Engineer: What is the target, and what are we starting from?

Analyst: The target is a fibronectin type III domain protein from Acetobacteraceae, and the chain shown may be only one domain of it. Such domains fold as a sandwich of beta strands.

Target sequence: MLNGTPLLPQSGQREFAAEVSWDLPSLAPGATSLIDVTVSGARAGDLAEASLVSSTRFIELDAAVWSNNTVRVMARNISAATFDLAEATLSVGVAKRRVP

Starting binder, a 65-residue minibinder: QSQPISEEDLQQFKEEMERMKRMVANYIASSTGSPEEVKKMDTEFQKNMAEMLEELKEELQEQQQ

Backbone model:
């Protein structure tokens, strides 16, 4: 069993991650909602991704680093009906671009 | 032998900037917010993009050998 000795950022694909509870508002068709998630270490050019633990085909997610240490996630109701999802866990990941 | 940020790093930065632009455009197109709120988001977007680009430029200069 090896200890996890951190030397430098060397795992770039999921080095920074967070989970938050998101109580999405009721969304009319095509409506969007935003949430800002603190992900320490997130910087411009990092790849951001997000998923809901309780996935649904009615909600499309998009994610990007909005400012330093902040990933902004947008949910959009892509269905034709008003959608009111119960509070869900949002998982956010950032893969670092190479930095010194 | 240089130690610059690679072309792949720069391309990734450009791609993430485009994703952020698309997110703002999608929000504006689907927004139920007031025109003032939409303008504020666009202004904040432009400011954040400029700040992050400037930081990238500084990082590139500091990695110059």
């Amino acid at each position: 069993m090896l200890n996890g000795t951190p030397l430098l950022p060397q795992s770039g694909q999921r080095e920074f991650a967070a989970e938050v509870s998101w109580d999405l508002p009721s969304l009319a068709p095509g409506a969007t909602s935003l949430i800002d998630v603190t992900v320490s270490g997130a910087r411009a050019g990092d790849l951001a991704e997000a998923s809901l633990v309780s996935s649904t085909r009615f909600i499309e997610l998009d994610a990007a680093v909005w400012s330093n240490n902040t990933v902004r996630v947008m949910a959009r109701n892509i269905s034709a009906a008003t959608f009111d999802l119960a509070e869900a866990t949002l998982s956010v990941g950032v893969a670092k671009r190479r930095v010194p | 032998q240089s130690q610059p940020i690679s072309e792949e790093d720069l391309q990734q930065f450009k791609e993430e900037m485009e994703r952020m632009k698309r997110m703002v455009a999608n929000y504006i197109a689907s927004s139920t917010g007031s025109p003032e709120e939409v303008k504020k988001m666009d202004t904040e977007f432009q400011k954040n993009m400029a700040e992050m680009l400037e930081e990238l430029k500084e990082e590139l200069q500091e990695q110059q050998q």

The structures here are computed, and each verdict comes from a predicted interface rather than a measured affinity.

Engineer: How does the starting design sit?

Analyst: Two binder helices lie across the target's strands and a neighbouring loop. In helix 1, Phe13 and Glu16 meet the target's Ala44 and Gly45, Met20 and Val24 cover its Trp66, Met23 spans Asp62 to Met74, and Tyr27 rests on Leu34. In helix 2, Met41 also touches Leu34, Glu44 and Phe45 lie against Trp66, Asn48 hydrogen-bonds to that tryptophan's backbone, and Glu55 hydrogen-bonds to Asn68.

Engineer: The first round makes three replacements: phenylalanine 13 to tyrosine in helix 1, and asparagine 48 to methionine and glutamine 63 to glutamate in helix 2. What happens?

Analyst: The set is predicted to be damaging, so the starting design stays the current lead. Phe13 had covered the target's Ala44, and Asn48 had bonded to the backbone of Trp66; Gln63 had no steady contact. The model finds no reliable placement for the variant. Methionine cannot make asparagine's hydrogen bond, which may contribute, but the three changes are not separated.

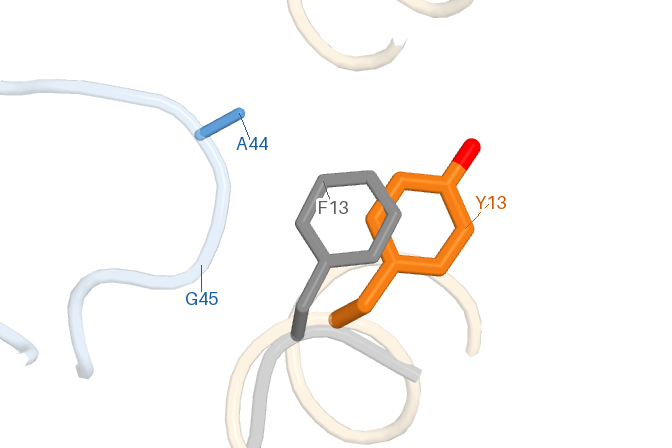
Binder Phe13 (gray) replaced by tyrosine (orange), laid onto the earlier design's pose, near target Ala44 and Gly45 (blue). Only one of the repeated predictions is pictured each time, with dashes for its possible hydrogen bonds; the text counts only contacts that most of the models share.

Engineer: Next, in helix 2, methionine 41 to aspartate, facing the target's Leu34, and glutamine 63 to tryptophan near the binder's tail. How does that fare?

Analyst: Damaging, by the prediction, and neither replacement is kept. Met41 had given Leu34 a greasy partner, and no dependable interface replaces it. A likely reason is that aspartate's charge suits leucine poorly, though the tryptophan could share the blame.

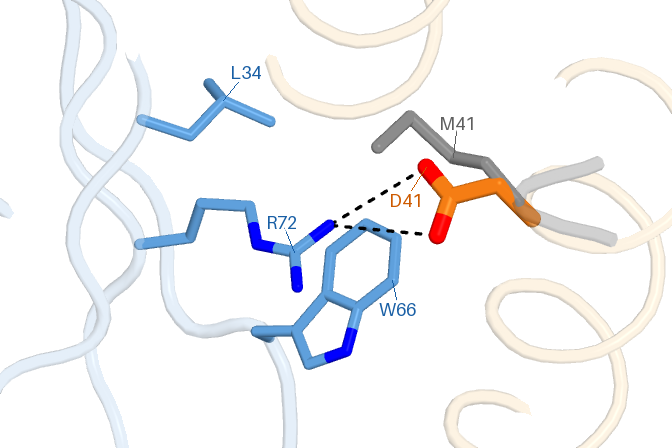
Methionine 41 to aspartate, with target Leu34, Trp66 and Arg72.

Engineer: Now two helix 1 positions: glutamate 16 to arginine, beside the target's Gly45, and methionine 23 to alanine, in the middle of the helix.

Analyst: This pair is predicted to be damaging; the current lead is unchanged. Met23 had reached Asp62, Ala63, Ala64, Arg72 and Met74, and alanine is probably too short to cover that span. The variant's own contacts can't be read with any confidence, so arginine 16 remains unjudged.

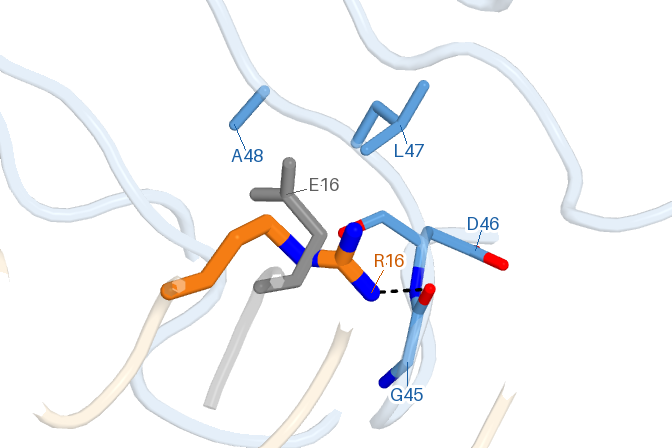
Glutamate 16 to arginine, with target Gly45, Asp46, Leu47 and Ala48.

Engineer: What about glutamate 16 to threonine, serine 30 to phenylalanine at the end of helix 1, and leucine 56 to valine in helix 2?

Analyst: The lead survives again, since the trio is predicted to be damaging. Ser30 had only grazed the target's Gly30, Ala31 and Thr32, and Leu56 had no steady contact. Phenylalanine may be too bulky for a spot that serine merely brushes, but with no trustworthy placement that stays a guess.

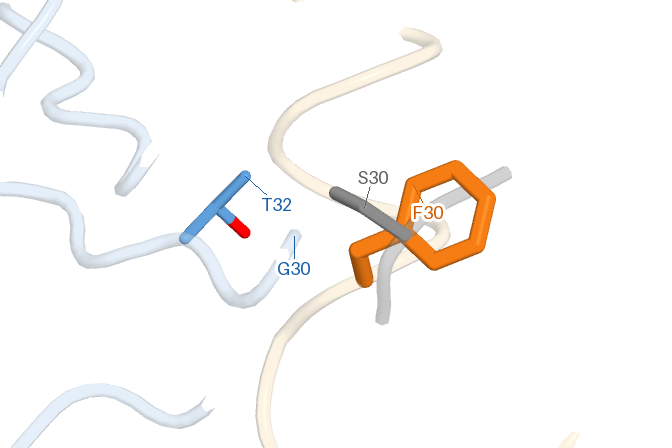
Serine 30 to phenylalanine, laid onto the earlier design's pose, with target Gly30 and Thr32.

Engineer: The next round has phenylalanine 13 to methionine and phenylalanine 45 to tyrosine, the latter in helix 2 against the target's Trp66. Any change?

Analyst: Both are predicted to be tolerated, with no real difference from the current lead, which stays as it was. Met13 trades Ala44 for Gly45 and Arg97, while Tyr45 still lies on Trp66. Binder Ser30 also gains the target's Thr32. Tyrosine keeps the aromatic ring, which probably explains why its contact holds.

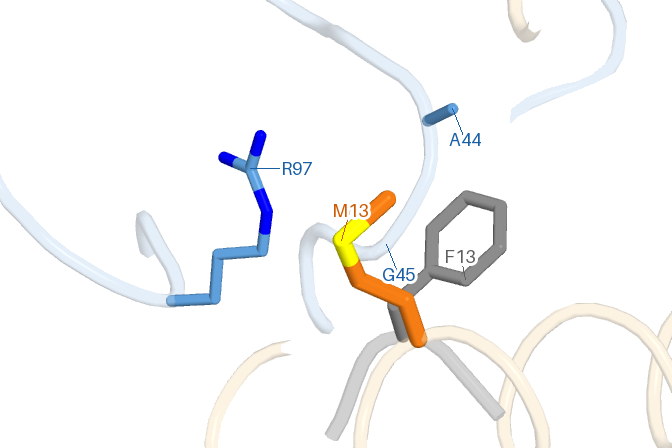
Phenylalanine 13 to methionine, with target Ala44, Gly45 and Arg97.

Engineer: Then methionine 23 to alanine returns, this time with methionine 41 to isoleucine. Does the new company matter?

Analyst: Not enough to help: the pair is predicted to be damaging and is dropped. Again the broad reach of Met23 is cut back, and again no confident interface forms. Loss of side-chain length at 23 fits both rounds, though neither tests alanine alone, and isoleucine 41 can't be cleared.

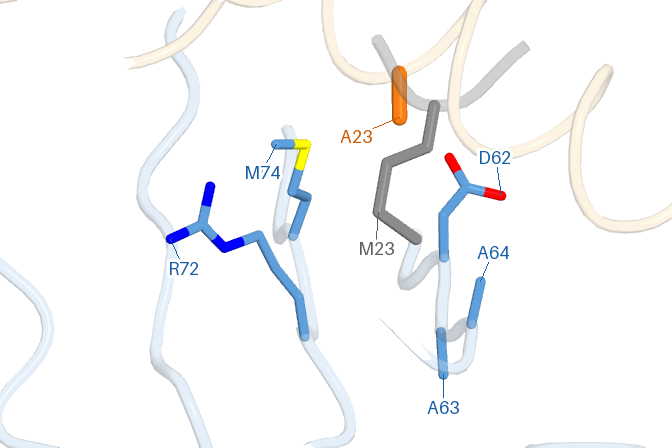
Methionine 23 to alanine, with target Asp62, Ala63, Ala64, Arg72 and Met74.

Engineer: Here are three more: arginine 19 to methionine and asparagine 26 to aspartate in helix 1, plus glutamate 44 to aspartate in helix 2.

Analyst: Taken together they are predicted to be tolerated, about level with the current lead, and are not carried forward. Met19 settles on Asp62, where arginine had only skimmed Leu47 and Ala63. Asp26 keeps Met74 and adds a salt bridge with Arg76, a natural pairing of opposite charges. Asp44 stays on Trp66. Elsewhere Met20 gains Ala64 and Arg72, and Met23 swaps Ala64 for Val73, but Val24 loses Trp66, so gains and losses may roughly cancel.

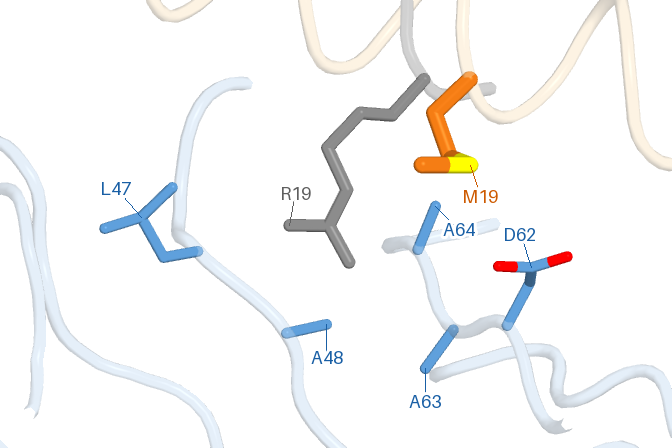
Arginine 19 to methionine, with target Leu47, Ala48, Asp62, Ala63 and Ala64.

Engineer: How about arginine 19 to glutamine, methionine 23 to serine and phenylalanine 45 to tyrosine?

Analyst: Predicted to be damaging, so nothing is adopted. Tyr45 was tolerated earlier beside another replacement, which makes it a less obvious suspect. Serine, like alanine, is much shorter than methionine and probably leaves the surface around Asp62 and Met74 uncovered. The model offers no firm placement to confirm this.

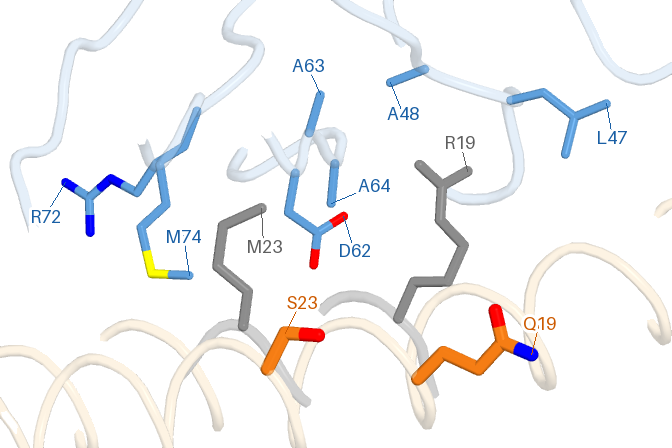
Methionine 23 to serine and arginine 19 to glutamine, laid onto the earlier design's pose, with target Leu47, Ala48, Asp62, Ala63, Ala64, Arg72 and Met74.

Engineer: Glutamine 19 comes back with two helix 2 replacements: glutamate 44 to arginine and glutamate 55 to serine. What is the verdict?

Analyst: The combination is predicted to be damaging, and the current lead holds. Glu44 had rested on Trp66, and Glu55 had hydrogen-bonded to Asn68. Serine is shorter and may not reach that asparagine. No reliable interface emerges, so the fault can't be assigned.

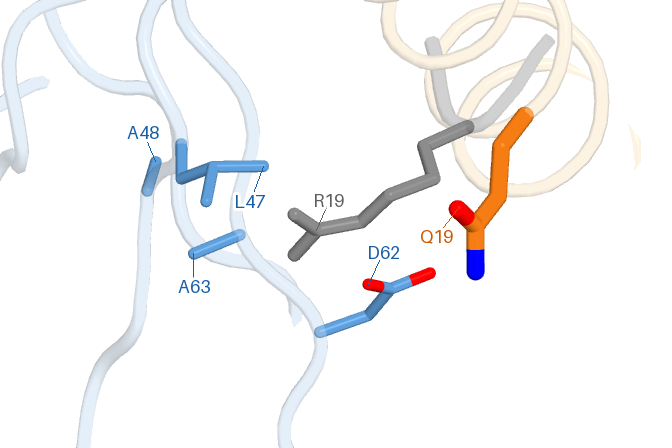
Arginine 19 to glutamine, laid onto the earlier design's pose, with target Leu47, Ala48, Asp62 and Ala63.

Engineer: Next: glutamate 16 to asparagine, asparagine 26 to arginine, and threonine 32 to serine in the loop between the helices.

Analyst: These are predicted to be strongly advantageous, and all three enter the current lead. Asn16 leaves Gly45 to touch Val65 and hydrogen-bond to its backbone. Arg26 keeps Met74 and forms salt bridges with Glu60 and Asp62, though it also sits near the like-charged Arg76. Ser32 now touches the target's Thr32 and bonds to its backbone. Binder Glu15 gains Leu47 and Met52 gains Val65 and Trp66, while Met23 loses Ala64. The new charge pairs and hydrogen bonds plausibly help, but no single replacement earns the credit.

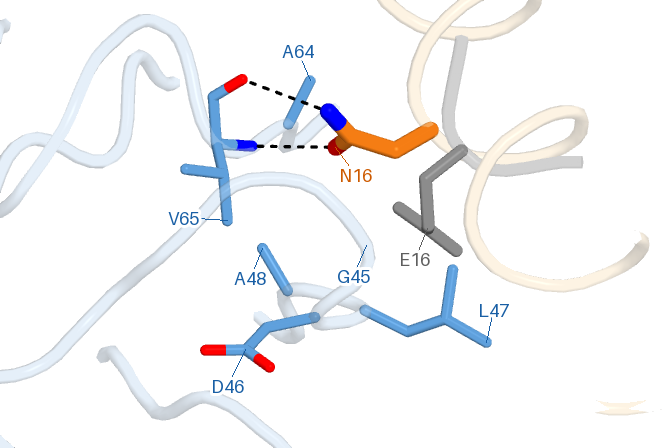
Glutamate 16 to asparagine, with target Gly45, Asp46, Leu47, Ala48, Ala64 and Val65.

Engineer: On that new lead, arginine 19 to threonine and glutamate 44 to aspartate. How do they do?

Analyst: They are predicted to be severely damaging, and both are left out. In this lead, Arg19 hydrogen-bonds to the backbone of Ala48 and Glu44 forms a salt bridge with Arg72. Thr19 touches Asp62 and Ala64 instead, and Asp44 only brushes Trp66. Gln12 gains a bond to Gly45's backbone, but Glu15 loses Leu47. The shorter aspartate may fall short of Arg72; it was tolerated earlier, when the lead's pose had no such salt bridge.

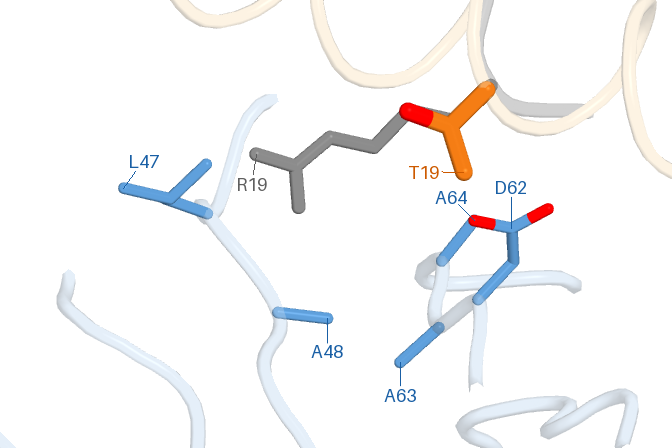
Arginine 19 to threonine, with target Leu47, Ala48, Asp62, Ala63 and Ala64.

Engineer: Two charged residues go into helix 1 next: methionine 20 to glutamate, over the target's Trp66, and tyrosine 27 to lysine, over Leu34.

Analyst: The prediction is heavily damaging, and the lead is untouched. Two largely nonpolar contacts give way to charged side chains, and the model no longer gives a dependable interface. Charge set against tryptophan and leucine is the likely problem, although the two positions are not tested apart.

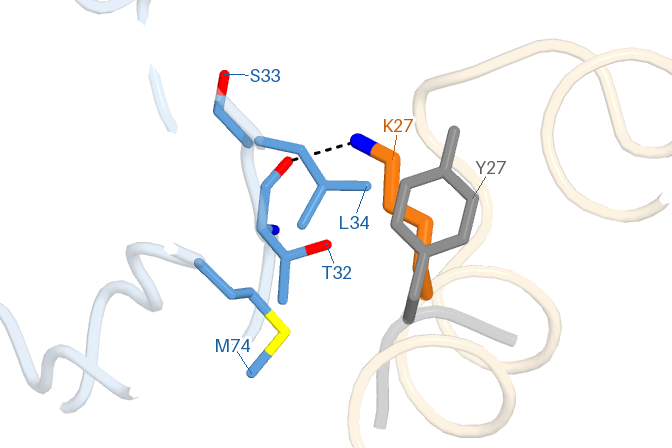
Tyrosine 27 to lysine, with target Thr32, Ser33, Leu34 and Met74.

Engineer: What do glutamine 12 to leucine in helix 1 and glutamate 59 to methionine in helix 2 do?

Analyst: Advantageous, according to the prediction, so both join the current lead. Leu12 holds the same target Leu47 that glutamine touched, now as a nonpolar match, which may help. Met59 gives up a salt bridge with Arg97 and finds no steady contact. Meanwhile Arg19 adds a bond to Ala63's backbone and Met23 gains Ala64 and Val73, though Glu15 loses Leu47. The benefit belongs to the pair.

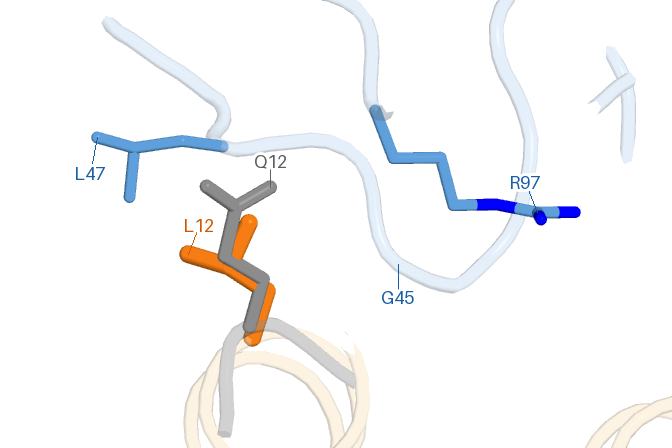
Glutamine 12 to leucine, with target Gly45, Leu47 and Arg97.

Engineer: Now serine 32 to methionine in the loop, with methionine 52 to tryptophan in helix 2.

Analyst: Neither is kept, as together they are predicted to be badly damaging. Ser32 loses its hydrogen bonds to the target's Thr32, and Met32 touches Ala31 instead. Trp52 keeps Ala44 but drops Val65 and Trp66. Contacts from Met23, Ser30 and Asn48 disappear too. Tryptophan's bulk may fit less well than flexible methionine.

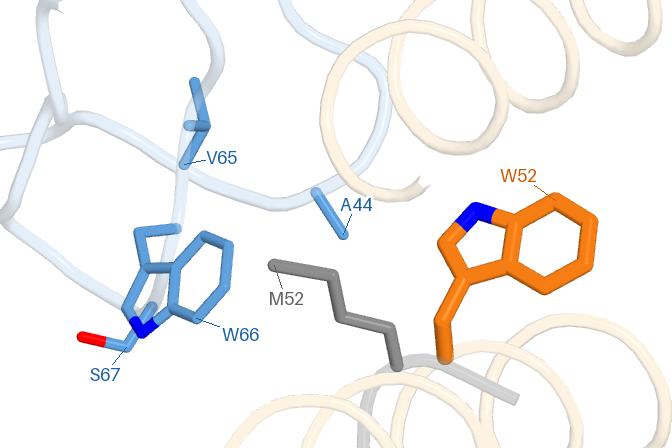
Methionine 52 to tryptophan, with target Ala44, Val65, Trp66 and Ser67.

Engineer: Another three: leucine 12 to alanine, glutamate 44 to asparagine and asparagine 48 to aspartate. Where does that leave us?

Analyst: With the same lead, because the set is predicted to be strongly damaging. Ala12 moves from Leu47 to Arg97, and Asn44 loses the salt bridge with Arg72, as expected for a side chain without charge. Asp48 still touches Trp66 but no longer bonds to its backbone. Met23 gains Trp66, while Phe13, Asn16 and Arg19 each lose a contact. The losses are spread too widely to single one out.

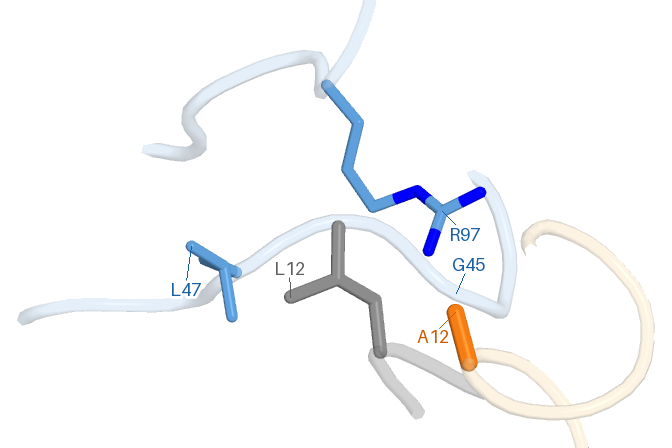
Leucine 12 to alanine, with target Gly45, Leu47 and Arg97.

Engineer: And arginine 19 to glutamine, serine 32 to aspartate and glutamate 44 to phenylalanine?

Analyst: Again the forecast is severely damaging, and none is adopted. The lead's Arg19 bonds to the backbones of Ala48 and Ala63, Ser32 to Thr32, and Glu44 to Arg72. Phenylalanine cannot supply the charge for that last pairing, a plausible part of the loss. The variant's placement is too uncertain to say more.

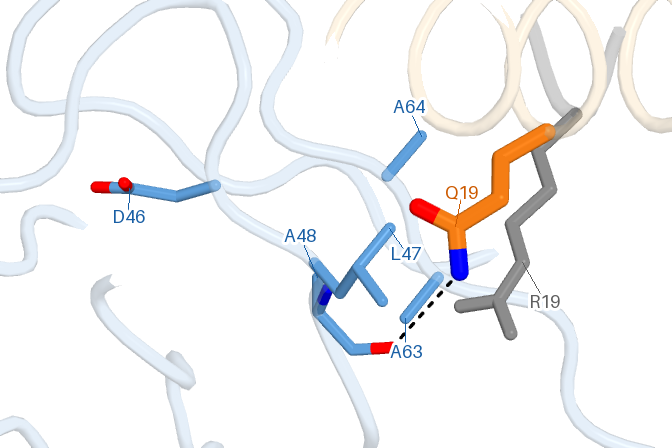
Arginine 19 to glutamine, with target Asp46, Leu47, Ala48, Ala63 and Ala64.

Engineer: The following round works where helix 1 meets the loop: tyrosine 27 to leucine, serine 30 to alanine and serine 32 to tyrosine.

Analyst: Predicted to be strongly damaging, so the lead remains. Leu27 actually touches more of the target, namely Thr32, Leu34 and Met74. But Ala30 and Tyr32 lose their serines' hydrogen bonds to Thr32 and barely meet the surface, and Met23, Met41 and Asn48 lose contacts. The missing polar bonds may outweigh what leucine gains.

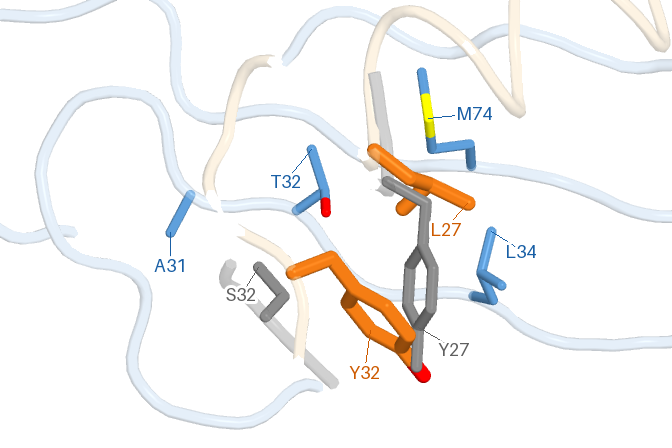
Tyrosine 27 to leucine and serine 32 to tyrosine, with target Ala31, Thr32, Leu34 and Met74.

Engineer: What about phenylalanine 13 to leucine, glutamate 44 to arginine and phenylalanine 45 to tyrosine?

Analyst: All three are rejected on a strongly damaging prediction. Phe13 had covered Ala44 and Gly45, and Glu44 had paired with Arg72. Arginine there would put like charge near like, a reasonable suspect, but the model yields no reliable contacts to check.

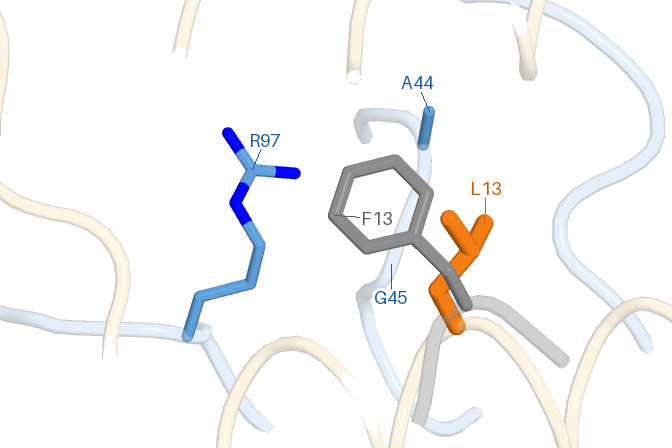
Phenylalanine 13 to leucine, with target Ala44, Gly45 and Arg97.

Engineer: Then three in helix 1: aspartate 9 to asparagine, arginine 19 to aspartate and methionine 23 to lysine.

Analyst: The trio is predicted to be advantageous and becomes part of the current lead. Asn9 now touches Arg98 and bonds to its backbone, where aspartate only grazed it. Asp19 gives up arginine's bonds to the backbones of Ala48 and Ala63, but Lys23 makes bonds to those same two. Lys23 keeps Asp62, a fitting opposite charge, while losing methionine's other contacts. The whole pose shifts: Ile5 and Phe13 gain Val99 and Leu12 gains Arg98, while Phe13 loses Ala44 and Asn16 loses Val65. Lysine's length and charge may explain part of the gain, which can't be divided among the three.

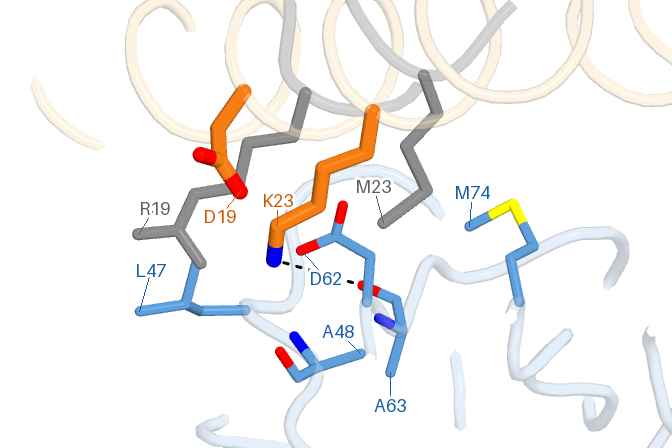
Methionine 23 to lysine and arginine 19 to aspartate, with the old binder laid onto the new pose, and target Leu47, Ala48, Asp62, Ala63 and Met74.

Engineer: Which design finishes as the best?

Analyst: This last one, predicted to be far better than the start. It carries Asn9, Leu12, Asn16, Asp19, Lys23, Arg26, Ser32 and Met59.

Final design: QSQPISEENLQLFKENMEDMKRKVARYIASSSGSPEEVKKMDTEFQKNMAEMLEELKEMLQEQQQ

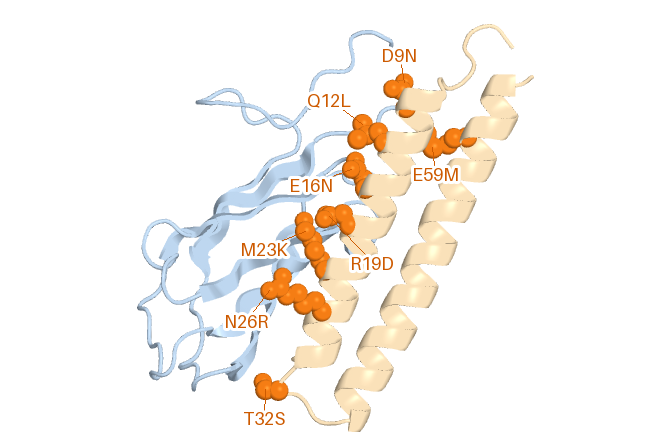
The whole final complex, with the target in pale blue, the binder in pale orange, and side chains that differ from the start as orange spheres.

Engineer: So what does this target want from a binder?

Analyst: The predictions favor a nonpolar core with polar contacts around it. Around the target's Trp66 and Leu34, they favor Met20, Val24, Tyr27, Met41 and Phe45. Charge at 20, 27 or 41 appears only in damaging sets, and Tyr45 is tolerated in one pairing. Asn48 is best kept for its bond to Trp66's backbone, and Met52 for its spread over Ala44, Val65 and Ser67.

Polar side chains earn their place where they have a partner. Arg26 pairs with Glu60, Lys23 meets Asp62, and Ser32 bonds to the target's Thr32. Position 23 seems to need length: alanine and serine fail in every set, while lysine appears in a winning one. Glu44 looks worth keeping, since arginine, asparagine and phenylalanine there occur only in damaging sets, and aspartate gives mixed results. Position 19 is less clear: methionine is tolerated and aspartate sits in a winning set, but glutamine and threonine do not.

At the far end, Ile5, Phe13 and Leu56 meet Val99, Met59 and Leu60 rest on Pro100, and Asn9 bonds to Arg98's backbone. What to avoid is charge against the tryptophan and leucine, shortened side chains at 23, and loss of the serine bonds at the loop. Most replacements were tested in company, so these are leanings for single positions, not proofs.